# Fitting a nanobody to the aspartate carbamoyltransferase regulatory chain

How can a binder cover a surface that mixes hydrophobic side chains, charges and exposed backbone? Burying a nonpolar patch generally pays, but polar groups stripped of water need new partners. That is the problem posed by this site on the aspartate carbamoyltransferase regulatory chain of Staphylothermus marinus.

Target sequence: MNPTNLSKYPNKLIVSKIRNGIVIDHIPAGKALKVLRVLGITGSEGLRVALVMNVESRKLGRKDIVKIEEKFLSMKELSLIALIAPTATINVIKEYKVVEKQRVEPPSIVKGLIKCPNPTCISRKKNEPIKSLFKLKSTNPIMLECQYCGYVLKGDEIEDYIES

Starting nanobody: DVQLVESGGGLVQPGGSLRLSCAASGFTFSSYFMGWFRQAPGKEREFIGSISSGDGDAFYAVSEKGRFTISRDNSKNTLYLQMNSLRPEDTAVYYCAATRRTGGSFKEYWGQGTLVTVSS

Structure prediction before any mutation:
């Protein structure tokens, strides 16, 4: 199989500029819908959202891009994006200008955001109001160790255990 | 078969120190993820910290602020909690816990606890 089809989908800007909001660039190809899900965006919020999937990226080979008008990210939302799309770059737009640009950084401590997959973990018991607690063990791949039971969440597994 | 027994609790004055021990039997100690918890009367169980299997990399809850040190001695099958600068708020029953992977799941074991009272 030769790479002749790789030029079919050139990496270019497909959507117009936004006045205020965010552009999440360098999302690993295939992850944009999961990014929207962790942000709680279903399409019924009345927000203007542009989703560009599977375009060429010099940095990643292939990437997704999400643009959201009139939305800015909380610390919780930044943490979740960093865990599921660690290559992502956040561009904050105000008055059609990029006022801040940064690559996401996974937090070293993750509390209350990720459900421990171990069903016997103390954080999973319904009569124990203890929040989940994970330590970042690795960034490539992302690995999270539960500090109560030692379960290690790795890579793509993490997105299946986001707390709603 | 698996047993965890805490010891070293007692009465101590504010500002004092105690070292708690958790003696483990019935398993290969070095392969377990271990930790310390406490529960004051009428309060929810509180996580203190943990120590990974093997190299003993320790993690501490932020609220401890460097007063406590967790260590393990694999040759003695013993987990330790060194507590310094003790305060009345540290009064609680202290529990050790160990987690073992069995097949695709984890099993948790708990000790009976040891009482620490911080009072003048």
């Amino acid at each position: 199989m030769n790479p002749t089809n790789l030029s079919k989908y050139p990496n270019k800007l497909i959507v117009s500029k936004i006045r205020n909001g965010i552009v999440i660039d360098h999302i690993p190809a295939g992850k944009a819908l999961k990014v929207l899900r962790v942000l709680g965006i279903t399409g019924s919020e009345g927000l203007r959202v542009a989703l560009v999937m599977n375009v060429e990226s010099r940095k990643l080979g292939r990437k997704d891009i999400v643009k959201i008008e009139e939305k800015f990210l909380s610390m919780k939302e930044l943490s979740l994006i960093a865990l599921i799309a660690p290559t992502a770059t956040i561009n904050v737009i105000k008055e059609y200008k990029v006022v801040e640009k940064q690559r996401v950084e996974p937090p070293s401590i993750v509390k209350g955001l990720i459900k421990c997959p171990n069903p016997t973990c103390i954080s999973r018991k319904k009569n124990e109001p203890i929040k989940s607690l994970f330590k970042l063990k690795s960034t490539n791949p992302i690995m999270l160790e539960c500090q109560y039971c030692g379960y290690v969440l790795k890579g793509d597994e993490i997105e299946d255990y986001i707390e709603s | 078969d698996v047993q965890l027994v805490e010891s070293g609790g007692g009465l101590v004055q504010p500002g004092g120190s105690l070292r708690l021990s958790c003696a483990a039997s019935g398993f290969t100690f070095s392969s377990y993820f271990m930790g310390w918890f406490r529960q004051a009367p009428g309060k929810e169980r509180e996580f203190i910290g943990s120590i990974s299997s093997g190299d003993g990399d320790a993690f501490y809850a932020v609220s401890e602020k460097g007063r406590f040190t967790i260590s393990r001695d694999n040759s003695k099958n013993t987990l330790y909690l060194q507590m310094n600068s003790l305060r009345p708020e540290d009064t609680a029953v202290y529990y050790c816990a160990a987690t073992r992977r069995t097949g695709g799941s984890f099993k948790e074991y708990w000790g009976q606890g040891t009482l620490v009272t911080v009072s003048s």

Every complex here is modelled, so structures and outcomes alike are predictions, not measurements. Numbering is sequential along each chain and follows no antibody scheme.

## CDR2 and CDR3 contacts

Q: Binder Phe59, in CDR2, rests against target Ile109, Leu133, Lys135 and Gln147. What does F59T do?

A: The mutant is predicted to bind much more weakly. No reliable pose emerges, so its contacts are unknown, though threonine may be too small to replace the ring. The starting design stays.

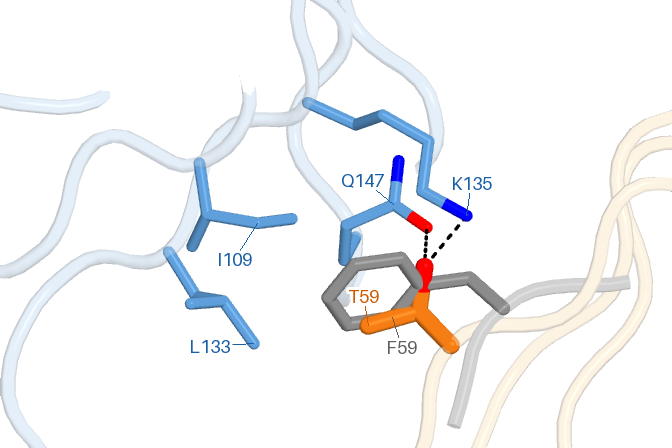
F59T beside target Ile109, Leu133, Lys135 and Gln147, with the old side chain gray, the new one orange and target residues blue. These views use one predicted model apiece and draw its polar contacts as dashes; the description keeps to bonds found in a majority of the models.

Q: In CDR3, Phe106 touches target Asn118 and Tyr151, while Glu108 touches target Thr120. How does F106Y/E108Q fare?

A: It ranks higher and becomes the best design so far. Tyr106 adds contact with target Gly150, and its backbone hydrogen-bonds to Asn118 and Thr120. Gln108 bonds through its backbone to target Thr120 and through its side chain to the backbone of Ile122 and Tyr148. Binder Thr99 gains a bond to the target's Cys149 backbone, while binder Asp57 loses its salt bridge to Lys137. An amide can donate hydrogen bonds that a carboxylate cannot, but this pair does not separate the two contributions.

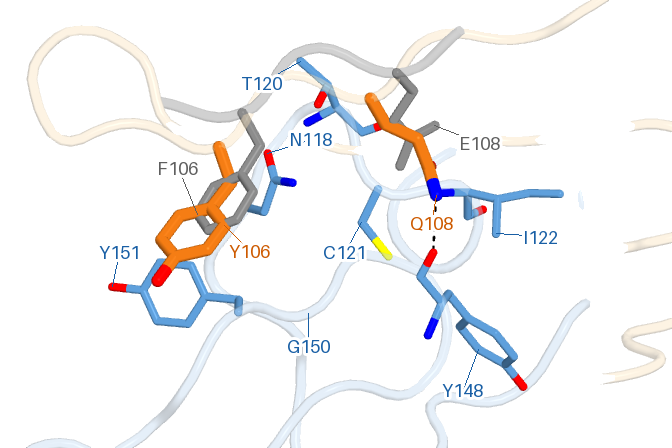
F106Y/E108Q among target Asn118, Thr120, Ile122, Tyr148, Gly150 and Tyr151.

## CDR1 and CDR2

Q: Phe33, in CDR1, lies across target Glu145 and the stretch from Gln147 to Gly150. What follows from F33L?

A: The predicted effect is negative, so Phe33 stays. Leucine loses target Tyr148 and Cys149, suggesting that a branched side chain fits this loop less well than a flat ring.

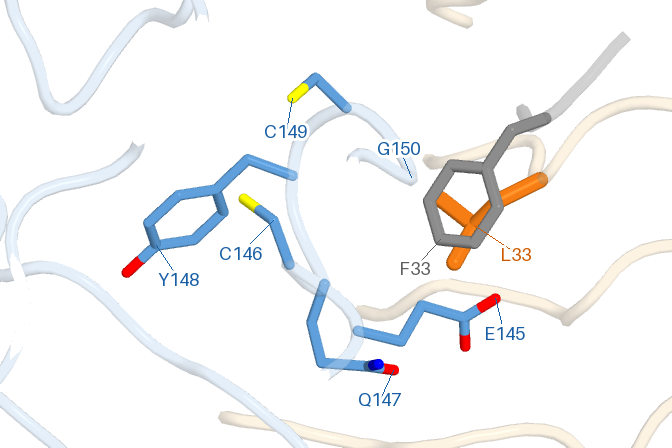
F33L against target residues Glu145 through Gly150.

Q: Binder Asp57 now only grazes target Lys135, and Phe59 retains its original contacts. What about D57W/F59L?

A: The calculation strongly disfavors it, and neither mutation is kept. Trp57 leans on target Lys135, while Leu59 loses target Leu133. Farther away, framework contacts with target Ile122 and the hydrogen bond from binder Thr99 disappear. Either mutation could have unsettled the interface.

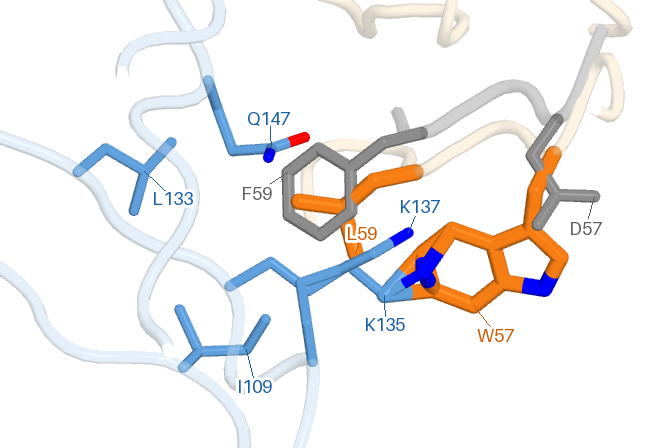
D57W/F59L near target Ile109, Leu133, Lys135, Lys137 and Gln147.

Q: Ala58, in CDR2, has no persistent contact with the target. Does A58T matter?

A: It is predicted to boost binding and is carried forward. Thr58 only brushes target Lys135, which binder Phe59 stops touching, but Asp57 regains its salt bridge to target Lys137. The benefit may come from how the loop sits.

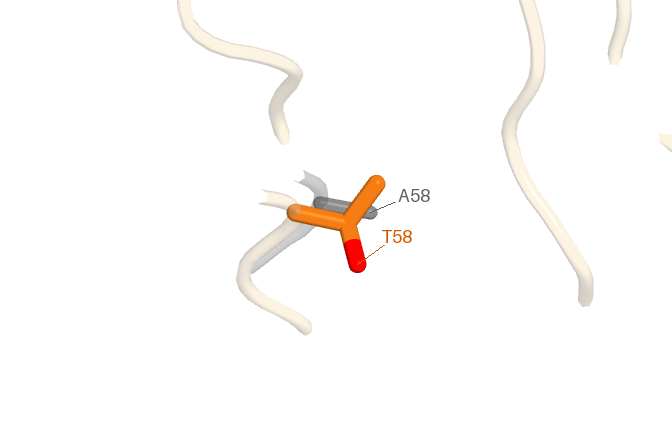
A58T, with no target residue near enough to draw.

Q: Tyr32, in CDR1, also lacks a lasting target contact. How does Y32L compare?

A: This mutant is predicted to bind more tightly and becomes the best design so far. Leu32 makes no lasting contact either, so the contacts do not explain the gain.

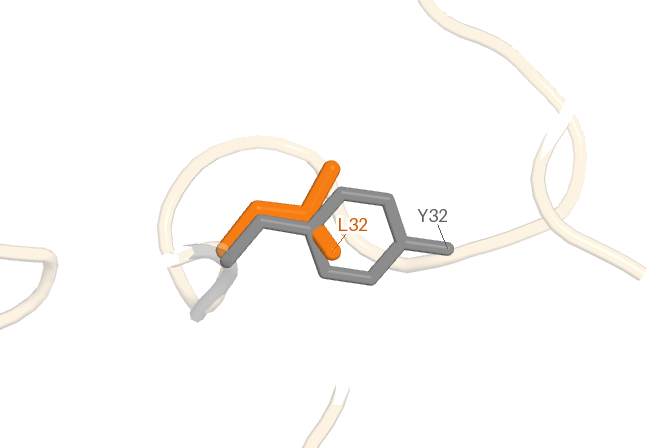
Y32L, with no target residue within drawing range.

## Around the target's Thr120 and Tyr148 loops

Q: Binder Gln108 hydrogen-bonds to target Thr120 and the backbone of Ile122 and Tyr148. What does Q108M change?

A: Predicted binding is about the same, and Gln108 stays. Methionine keeps the backbone bond to target Thr120 and nestles against Thr120, Cys121, Ile122 and Tyr148. Packing may compensate for the lost side-chain hydrogen bonds.

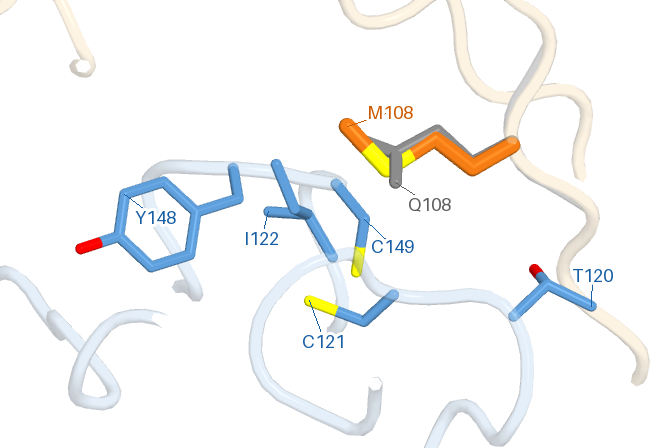
Q108M among target Thr120, Cys121, Ile122, Tyr148 and Cys149.

Q: Thr99, in CDR3, touches target Cys149 and bonds to its backbone, while Gln108 bridges the two target loops. How does T99M/Q108Y rank?

A: Far lower, so it is set aside. Met99 touches target Cys149 and Gly150 without the hydrogen bond. Tyr108 still bonds to the backbone of target Tyr148 but loses the bonds to Thr120 and Ile122. Extra bulk and lost polar pairing may both contribute.

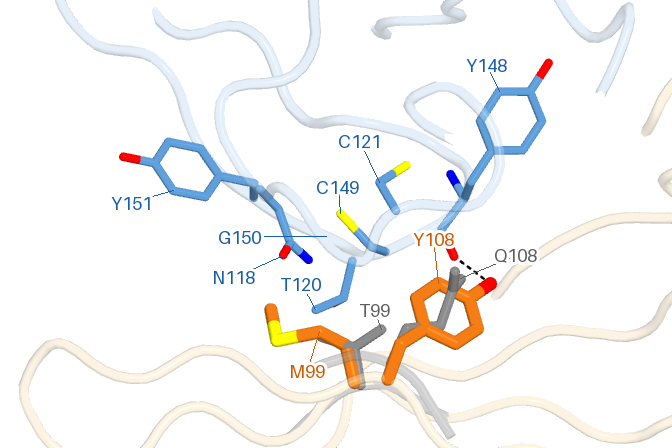
T99M/Q108Y near target Thr120, Tyr148, Cys149 and Gly150.

Q: Binder Phe33 covers target Glu145 and the Tyr148 loop, which binder Gln108 links to Thr120 and Ile122. What is the effect of F33H/Q108E?

A: The pair is predicted to diminish binding and is dropped. His33 bonds to the backbone of target Gln147. Glu108 bonds to that of target Cys121 but loses glutamine's hydrogen bonds, and binder Thr99 loses its bond too. A charge may be unwelcome here, though this mutant alone cannot assign blame.

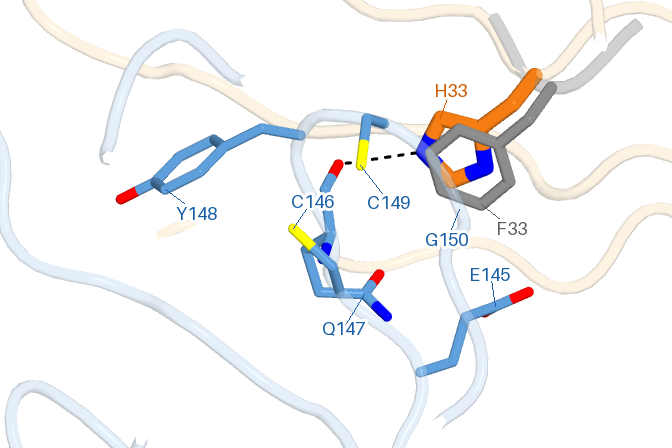
F33H, from the double mutant, beside target Glu145 through Gly150.

## The binder's aromatic side chains

Q: Binder Phe59 currently touches target Ile109, Leu133 and Gln147. What happens with F59N?

A: It ranks lower, and Phe59 stays. Asparagine retains only target Gln147, probably because a small polar amide covers the hydrophobic patch poorly.

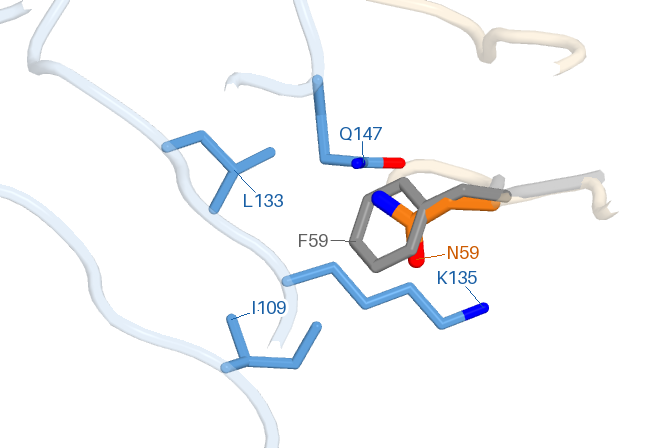
F59N beside target Ile109, Leu133, Lys135 and Gln147.

Q: Binder Phe33 still spans target Glu145 and Gln147 through Gly150. What does F33H do alone?

A: The predicted effect is roughly neutral, and Phe33 is retained. Histidine gives up target Glu145 and Tyr148 but bonds to the Gln147 backbone, perhaps an even trade. This points to Q108E as the likely liability in the earlier pair.

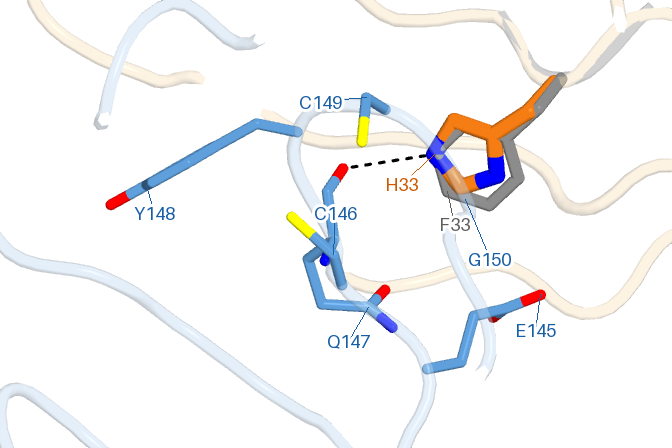
F33H beside target Glu145 through Gly150.

Q: Binder Tyr106 sits against target Asn118, Gly150 and Tyr151. How does the reversion Y106F fare?

A: It is disfavored by the calculation, so tyrosine stays. Phenylalanine loses target Gly150, and binder Ser52 and Asp55 lose their respective links to target Glu145 and Lys137. The hydroxyl appears to help, possibly through fit, since it shows no hydrogen bond to the target.

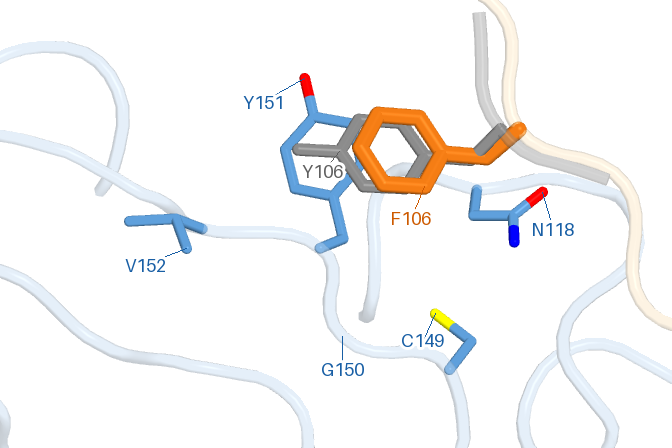
Y106F near target Asn118, Gly150 and Tyr151.

Q: With binder Phe59 against target Ile109, Leu133 and Gln147, where does F59H rank?

A: About level with the best design so far, which is unchanged. Histidine keeps target Ile109 and Gln147 but not Leu133. Given the threonine, leucine and asparagine mutants, a flat ring seems more important than hydrophobicity alone.

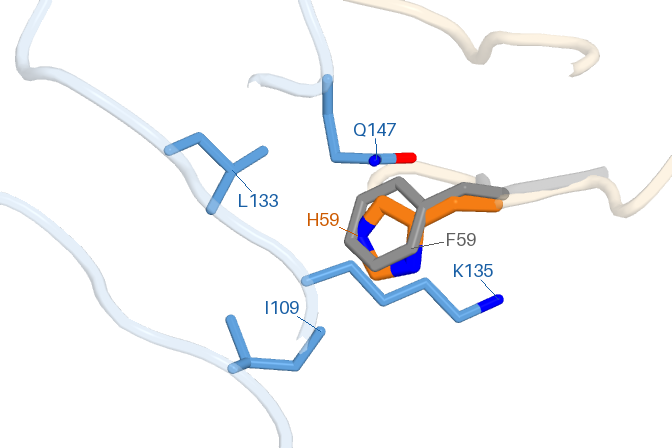
F59H beside target Ile109, Leu133, Lys135 and Gln147.

## Charged loop positions and their neighbors

Q: Lys107, in CDR3, skims target Asn118 and Thr120, while Gln108 bonds to target Thr120, Ile122 and Tyr148. What does K107L/Q108Y do?

A: The mutant is predicted to bind more weakly and is not kept. Leu107 has no stable contact. Tyr108 touches target Tyr148 and Cys149 and bonds to the Tyr148 backbone, but loses Thr120 and Ile122. Tyrosine may bridge the loops poorly, although neither mutant containing it isolates its effect.

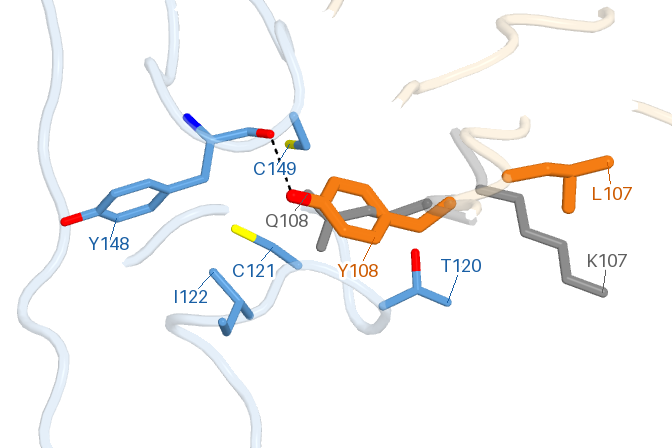
K107L/Q108Y near target Thr120, Ile122, Tyr148 and Cys149.

Q: Binder Asp57 forms salt bridges with target Lys135 and Lys137, and Lys107 lightly touches target Asn118 and Thr120. What about D57Y/K107N?

A: Predicted binding hardly changes, and neither mutation is adopted. Tyr57 rests on target Lys135, and Asn107 grazes target Thr120. The salt bridges from binder Asp55 and Asp57 vanish, so they may contribute little or be offset by new contacts.

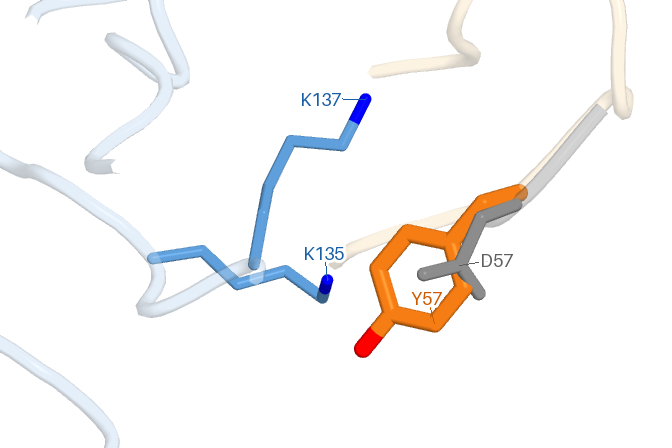
D57Y beside target Lys135 and Lys137.

## The whole interface

The best design overall is Y32L/A58T/F106Y/E108Q, which has a confidently modelled interface and is predicted to bind much more tightly than the start.

Final sequence: DVQLVESGGGLVQPGGSLRLSCAASGFTFSSLFMGWFRQAPGKEREFIGSISSGDGDTFYAVSEKGRFTISRDNSKNTLYLQMNSLRPEDTAVYYCAATRRTGGSYKQYWGQGTLVTVSS

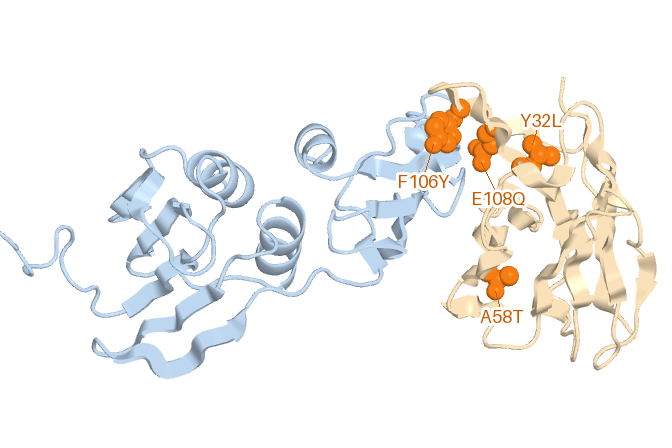
The final complex, with the target pale blue, the binder pale orange and the mutated side chains as orange spheres.

The predictions favor flat rings at binder positions 33 and 59, either phenylalanine or histidine, and tyrosine over phenylalanine at 106. At 108 they favor a neutral, flexible side chain, glutamine or methionine, that reaches both target Ile122 and Tyr148. Binder Leu32 and Thr58 help with little or no direct contact. Framework Phe37, Arg45, Phe47 and Trp110 supply further packing but are untested.

The calculations discourage threonine or asparagine at binder position 59, leucine at 33 and probably glutamate at 108. D57W/F59L and both pairs containing Q108Y are also disfavored, although their individual costs remain unresolved.